Nanobody replacements at the MsrB interface

The target is peptide methionine sulfoxide reductase MsrB, an enzyme that repairs oxidized methionine. Its site is a patch of loops, strands and helices, which the starting nanobody meets mainly through CDR2 and CDR3.

Target sequence: MSEPSTPHDATLRERLTPEQYQVTQHCGTEPPFTGAYWNHKEPGVYRCVCCQTPLFDSQTKFDSGTGWPSFFAAVSETVAVRQDSSHGMVRDEIICKQCQAHLGHVFPDGPKPSGLRYCVNSASLVFEPSAEQA

Starting nanobody: QVQLQESGGGLVQPGGSLRLSCAASGSSVEKLAMGWYRQDPGKGRELVALINILGLTHYAGSVKGRFTISRDNAKNTVYLEMSSLKPEDTAVYYCNALDLSNPYRAESFWGQGTQVTVSS

The predicted pose of the binder on its target:
Amino acid sequence: MSEPSTPHDATLRERLTPEQYQVTQHCGTEPPFTGAYWNHKEPGVYRCVCCQTPLFDSQTKFDSGTGWPSFFAAVSETVAVRQDSSHGMVRDEIICKQCQAHLGHVFPDGPKPSGLRYCVNSASLVFEPSAEQA
Amino acid sequence: QVQLQESGGGLVQPGGSLRLSCAASGSSVEKLAMGWYRQDPGKGRELVALINILGLTHYAGSVKGRFTISRDNAKNTVYLEMSSLKPEDTAVYYCNALDLSNPYRAESFWGQGTQVTVSS
Repeated sequence: MSEPSTPHDATLRERLTPEQYQVTQHCGTEPPFTGAYWNHKEPGVYRCVCCQTPLFDSQTKFDSGTGWPSFFAAVSETVAVRQDSSHGMVRDEIICKQCQAHLGHVFPDGPKPSGLRYCVNSASLVFEPSAEQA
Repeated sequence: QVQLQESGGGLVQPGGSLRLSCAASGSSVEKLAMGWYRQDPGKGRELVALINILGLTHYAGSVKGRFTISRDNAKNTVYLEMSSLKPEDTAVYYCNALDLSNPYRAESFWGQGTQVTVSS
């Protein structure tokens, strides 16, 4: 049984883990405290796992206690917000603006300076350490 | 291991054009996220343009509409076509490749840099 396929979809299936594919392409959510980055503190850039566009800088990452990687700001040109009404709840979904991969949700309960908490699936991200940039 | 070889830099007058090339070896460019960064002395590298593994492009706001990144899979080469160049574009330009073999950690590889100087 074949799935519908485009050149983008075939490339994603080949390169992504099943979890990364499910989360980014089918709006999945990884279980809390299981992802690669919820407790990650290394300096660097978090990029879209699908298209490698920079999404979050480690300088905006904070410990939220939620079990998901959390950021108080995003790179504004690369992260978009849209309303998610699934399951009878209204939440602000965040997506990669470039390729529309699902990232997670943003909430108004974050720390200063923004008051926002970008709650992101680790499975939507790949980390590039900053130590390799002079 | 991925190796990158840049060419095409030089001196050009304002309003001029240059084409930078980045020849890759050790992996196919279609399996890599490739990009161009630039660096002023004493500062970090700034992303200029990115072509991702899906073929989608991203540009810094300061170069959008003037620069074009492209990929030639047959030549295993990524290009940056720069037009309407300004003195503010003067910098060392670096080619970057991201190896995504590890699904949780992108390993960066860099070329040696090529100087672009925009001066009258």

Numbering is sequential along each chain, without an antibody scheme. CDR2 faces target residues including His8, Arg15, Cys51, Gln52 and Gln98, while CDR3 reaches target Gln20, Glu42, Arg47 and the strand around Phe127. All structures and binding outcomes here are computed, and none comes from experiment. Each step makes replacements in the incumbent, the best nanobody so far.

Step 1. K31R changes a CDR1 lysine with no lasting target contact, and S108N a CDR3 serine that hydrogen-bonds to target Glu128. The variant comes out far behind in the prediction, with no reliable placement on MsrB. Asparagine may not reproduce serine's short hydrogen bond, though neither replacement is tested alone.

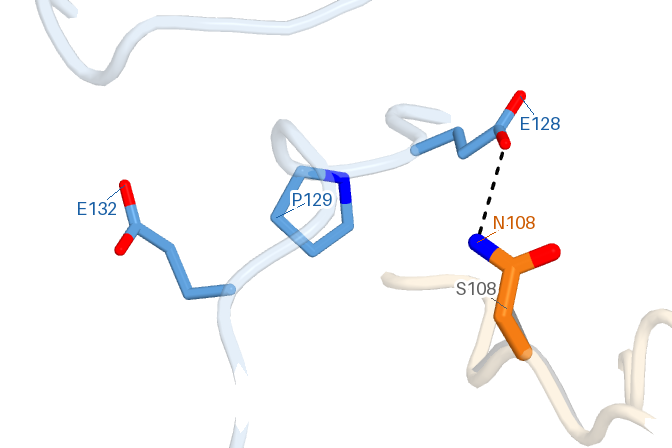
S108N near target Glu128 and Pro129, with the old side chain gray, the new one orange and target residues blue. These views use one predicted model apiece and draw its polar contacts as dashes; the discussion ignores those that don't recur across predictions.

Step 2. K31E reverses that lysine's charge, while A106I enlarges a CDR3 alanine that pairs backbone to backbone with target Phe127 and rests against Glu128. Predicted binding is much weaker, and the pose is uncertain. Branching close to the backbone might disturb the pairing, or the new charge might contribute.

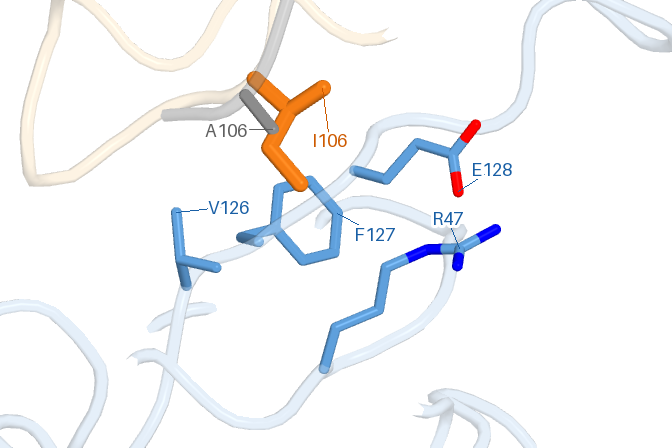
A106I beside target Val126, Phe127 and Glu128.

Step 3. R105Y replaces a CDR3 arginine that forms a salt bridge with target Glu42 and touches Pro129; S108N again alters the partner of target Glu128. The modelled interface deteriorates sharply, leaving no dependable pose. Tyrosine cannot supply the positive charge, a plausible cost.

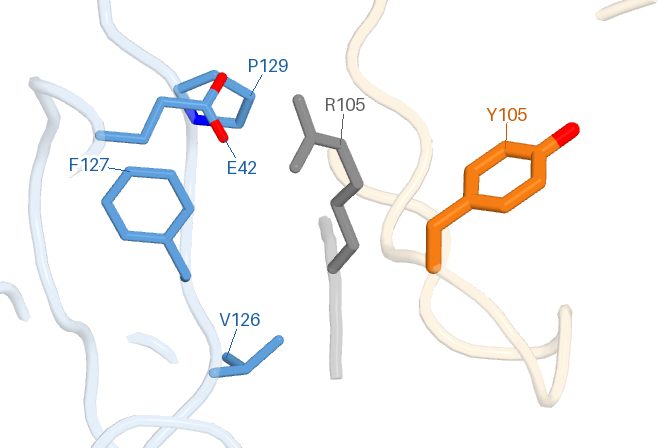
R105Y overlaid on the incumbent's pose, near target Glu42 and Pro129.

Step 4. K31D acidifies the noncontacting lysine, and L100N makes polar a CDR3 leucine lying against target Gln52. The pair is predicted to diminish binding greatly. New contacts cannot be assigned, but losing leucine's nonpolar surface may matter.

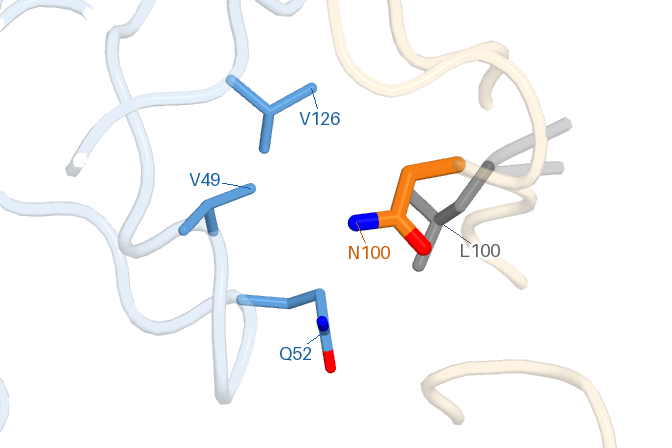
L100N with target Val49, Gln52 and Val126.

Step 5. N52F replaces a CDR2 asparagine that touches target Cys51 and hydrogen-bonds to its backbone, while L100I reshapes the leucine against target Gln52. This design falls far behind in the prediction and has no trustworthy pose. Phenylalanine may be too bulky so near the target's backbone.

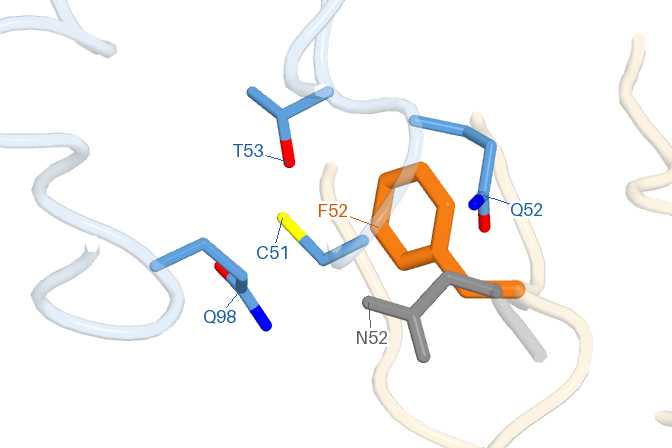
N52F beside target Cys51, Gln52 and Thr53.

Step 6. L56N changes a CDR2 leucine that grazes target His8 and Cys99, and L100M the leucine against target Gln52. The variant is predicted to bind much more weakly, in no clear orientation. Position 100 may need leucine's shape as well as its hydrophobicity.

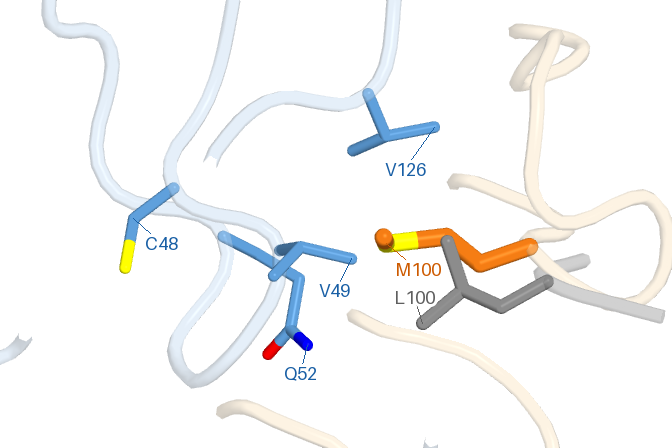
L100M near target Val49, Gln52 and Val126.

Step 7. L50Y puts a ring where a CDR2 leucine meets target Gln52, and L56T shortens the residue skimming target His8 and Cys99. The modelled interface deteriorates severely, and no convincing pose emerges. Tyrosine could crowd the target loop around Gln52.

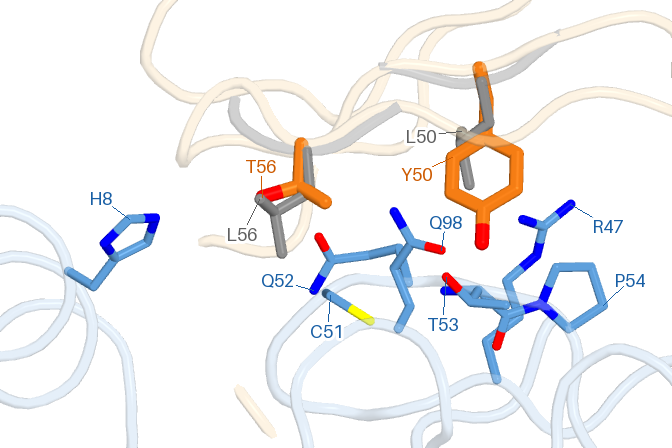
L50Y and L56T overlaid on the incumbent's pose, near target His8, Gln52 and Gln98.

Step 8. H58N replaces a CDR2 histidine that brushes target Thr78 and Gln98, and S101K a CDR3 serine without consistent contact. The pair comes out ahead in the prediction and enters the incumbent. Binder Asn58 only grazes target Thr53 and Gln98, and the new lysine finds no regular partner, so the contacts do not explain the gain.

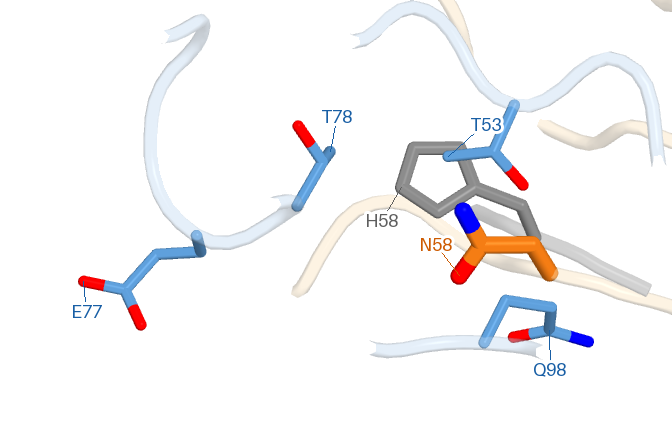
H58N among target Thr53, Thr78 and Gln98.

Step 9. D99E lengthens a CDR3 aspartate with no stable contact, and A106L enlarges the alanine on target Phe127 and Glu128. Binding is predicted to weaken. Binder Leu106 keeps those contacts and adds target Arg47, Gln52 and Val126. However, the binder's framework Tyr37 loses its hydrogen bond to target Arg47, and binder Leu47 and Leu100 leave target Pro54 and Gln52, respectively. The larger side chain may displace other parts of the interface.

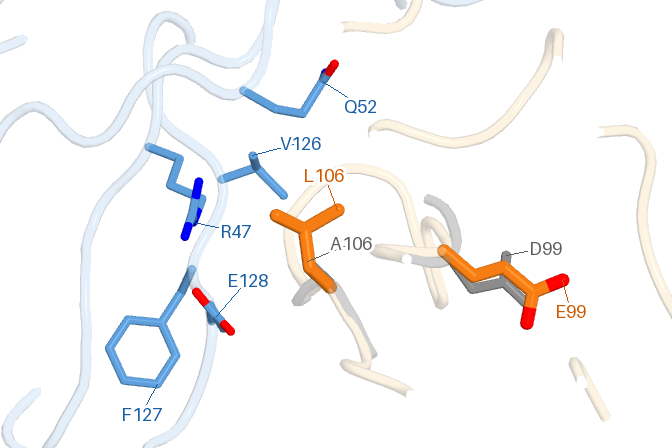
A106L and D99E with target Arg47, Gln52, Val126 and Phe127.

Step 10. L56T shortens the leucine lightly touching target His8, Gln98 and Cys99, while T57Y enlarges its neighbour, whose backbone hydrogen-bonds to target Gln98. The modelled interface improves, and both replacements are carried forward. Binder Tyr57 keeps the backbone bond, and Thr56 just reaches target His8. Binder Ile53 and Leu98 gain packing against target Gln52, although binder Asn52 loses its hydrogen bond to target Cys51. The benefit may come from resettling around target Gln52, but cannot be assigned to either replacement.

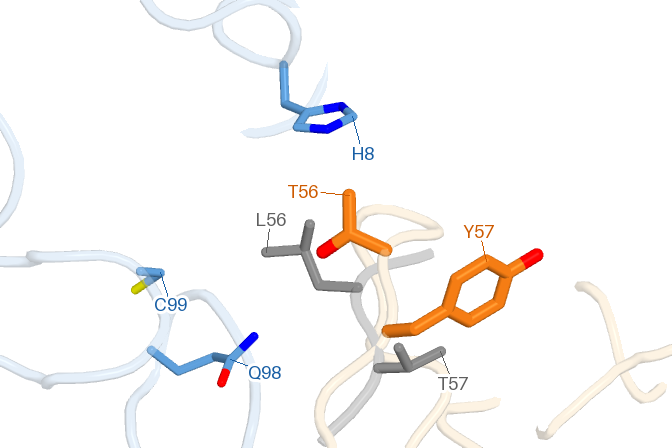
L56T and T57Y near target His8, Gln98 and Cys99.

Step 11. Y57S shrinks the residue bonded to target Gln98, and L98V shortens a CDR3 leucine lying against target Arg47, Gln52 and Glu128. Predicted binding drops steeply. Binder Ser57 has no persistent contact, Val98 scarcely reaches target Arg47, and binder Leu50 and Ile53 lose interactions with target Gln52. Binder Ile53 also leaves target Arg15. The smaller side chains probably give the surrounding interface less support.

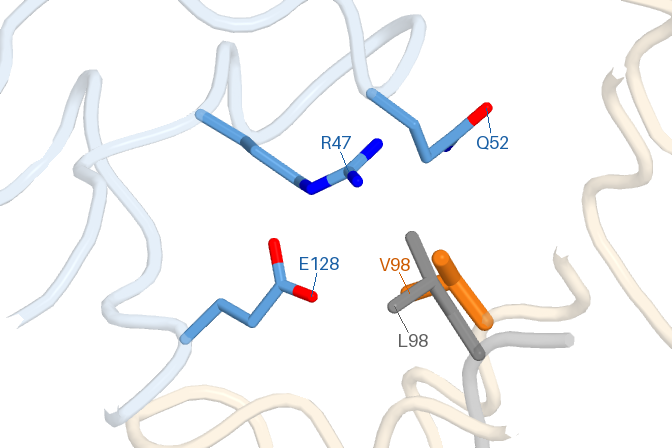
L98V with target Arg47, Gln52 and Glu128.

Step 12. L54W enlarges a CDR2 leucine nestled against target His8, Thr11 and Leu12. N58H restores histidine where the incumbent's asparagine now hydrogen-bonds to target Thr53 and Gln98. The result is predicted to bind far more weakly. Tryptophan trades target His8 for Pro7, Arg15 and Cys50, bonding to the cysteine's backbone. Histidine bonds only to target Gln98, and binder Pro103 leaves target Thr17. These losses may outweigh the ring's wider reach.

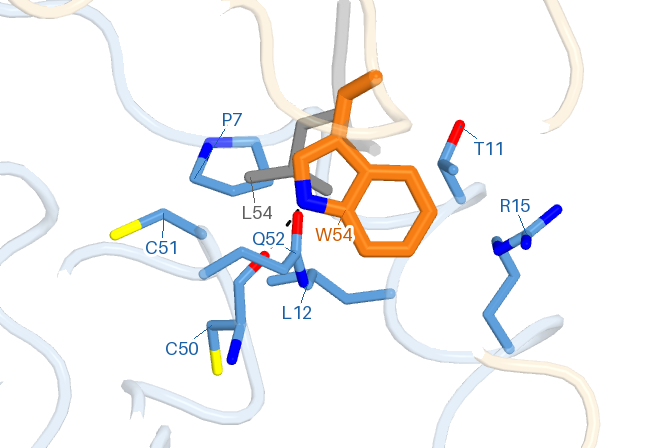
L54W among target Pro7, Thr11, Leu12, Arg15 and Cys50.

Step 13. R105E reverses the charge paired with target Glu42, and S108P removes the hydroxyl bonded to target Glu128. The prediction puts this variant far behind, without a credible pose. Repulsion between the glutamates is a likely cause, and proline may also distort CDR3.

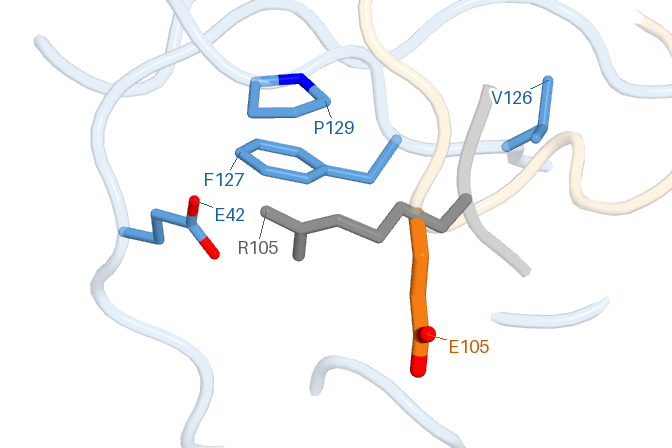
R105E overlaid on the incumbent's pose, near target Glu42 and Pro129.

Step 14. I53Y replaces a CDR2 isoleucine touching target Arg15 and Gln52, with a backbone bond to the latter. L100F replaces the leucine now against target Gln52 and Val126. Together they are predicted to diminish binding greatly, and the placement is unresolved. Either ring could overfill the space around target Gln52.

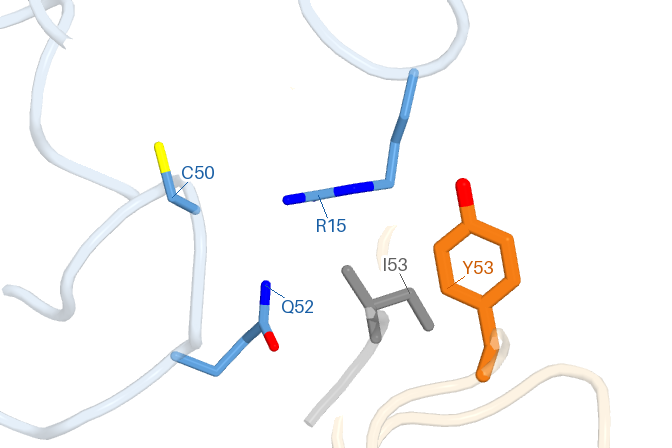
I53Y beside target Arg15, Cys50 and Gln52.

Step 15. N58D puts a charge on the residue bonded to target Thr53 and Gln98, and A106L again enlarges the alanine on target Phe127 and Glu128. The modelled interface deteriorates. Aspartate, lacking asparagine's hydrogen-bond donor, makes only glancing contacts. Binder Leu106 keeps its backbone bond and reaches target Val126, which binder Leu100 loses. Binder Asn52 regains its bond to target Cys51, but binder Leu50 and Ile53 lose packing against target Gln52. As in step 9, leucine may gain contact at its neighbours' expense.

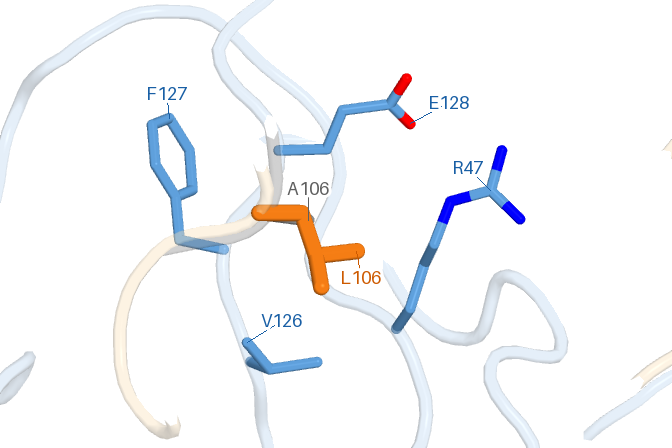
A106L near target Val126, Phe127 and Glu128.

Step 16. L50F enlarges the leucine on target Gln52, and L98G removes the side chain spanning target Arg47, Gln52 and Glu128. Much weaker binding is predicted, with no reliable pose. Crowding at one position and a gap at the other would fit steps 7 and 11.

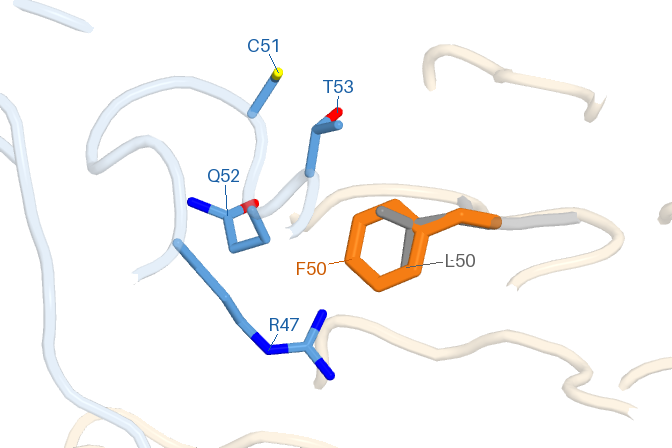
L50F overlaid on the incumbent's pose, near target Arg47, Cys51 and Gln52.

Step 17. Y104K replaces a CDR3 tyrosine that rests on target Ala36 and bonds through its backbone to target Tyr37. S108E changes the serine bonded to target Glu128. The variant lands far behind in the prediction, its contacts undetermined. Placing an acid beside target Glu128 probably causes repulsion, and losing the ring may add to the cost.

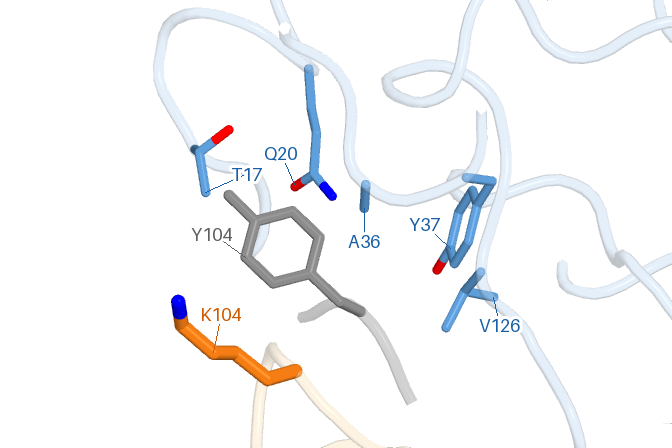
Y104K overlaid on the incumbent's pose, near target Ala36 and Tyr37.

Step 18. Y104N changes the tyrosine at target Ala36 and Tyr37, and A106S the alanine at target Phe127 and Glu128. Predicted binding diminishes sharply. Yet asparagine retains both contacts, and serine keeps the backbone pairing and adds a bond to target Phe127's backbone, though it no longer rests on target Glu128. Binder Asn96 also gains a bond to target Arg47. The contacts explain little here; burying polar groups may cost more than the new bonds repay.

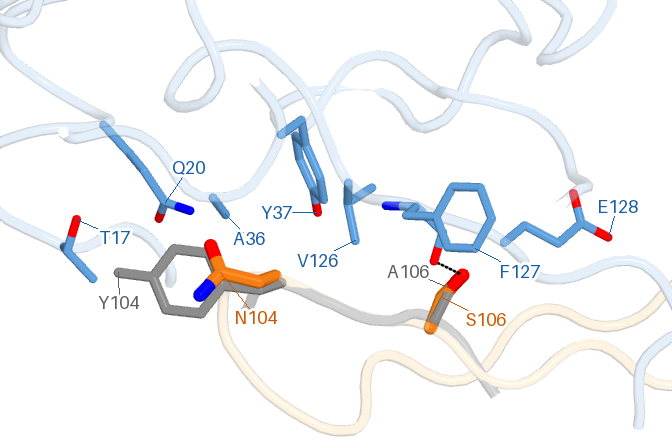
Y104N and A106S with target Ala36, Tyr37, Phe127 and Glu128.

The best design overall comes from step 10 and carries L56T, T57Y, H58N and S101K. It comes out far ahead of the start in the prediction, with moderate confidence in its modelled interface.

Final nanobody: QVQLQESGGGLVQPGGSLRLSCAASGSSVEKLAMGWYRQDPGKGRELVALINILGTYNYAGSVKGRFTISRDNAKNTVYLEMSSLKPEDTAVYYCNALDLKNPYRAESFWGQGTQVTVSS

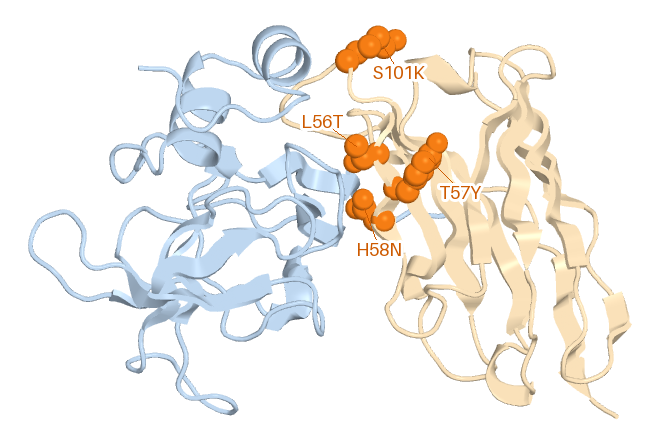
The final complex, with MsrB pale blue, the nanobody pale orange and side chains that differ from the start as orange spheres.

The predictions favor aliphatic side chains around target Gln52, supplied by binder Leu50, Ile53, Leu98 and Leu100, with binder Leu54 against the target's N-terminal region. In CDR2 they also favor Thr56 and Tyr57 together, and a neutral amide at 58 facing target Thr53 and Gln98. In CDR3 they favor tyrosine at 104, a positive charge at 105 for target Glu42, a small alanine at 106 pairing with target Phe127, and serine at 108 for target Glu128. Binder Lys101 has no evident contact role.

Because replacements come in pairs, these preferences are inferences. The predictions disfavor aromatic bulk at binder positions 50, 52, 53, 54 and 100, shrinking 98, reshaping 100, and acids facing the target's glutamates. Extra contacts at one residue are a poor guide to predicted binding, especially when packing around target Gln52 is lost.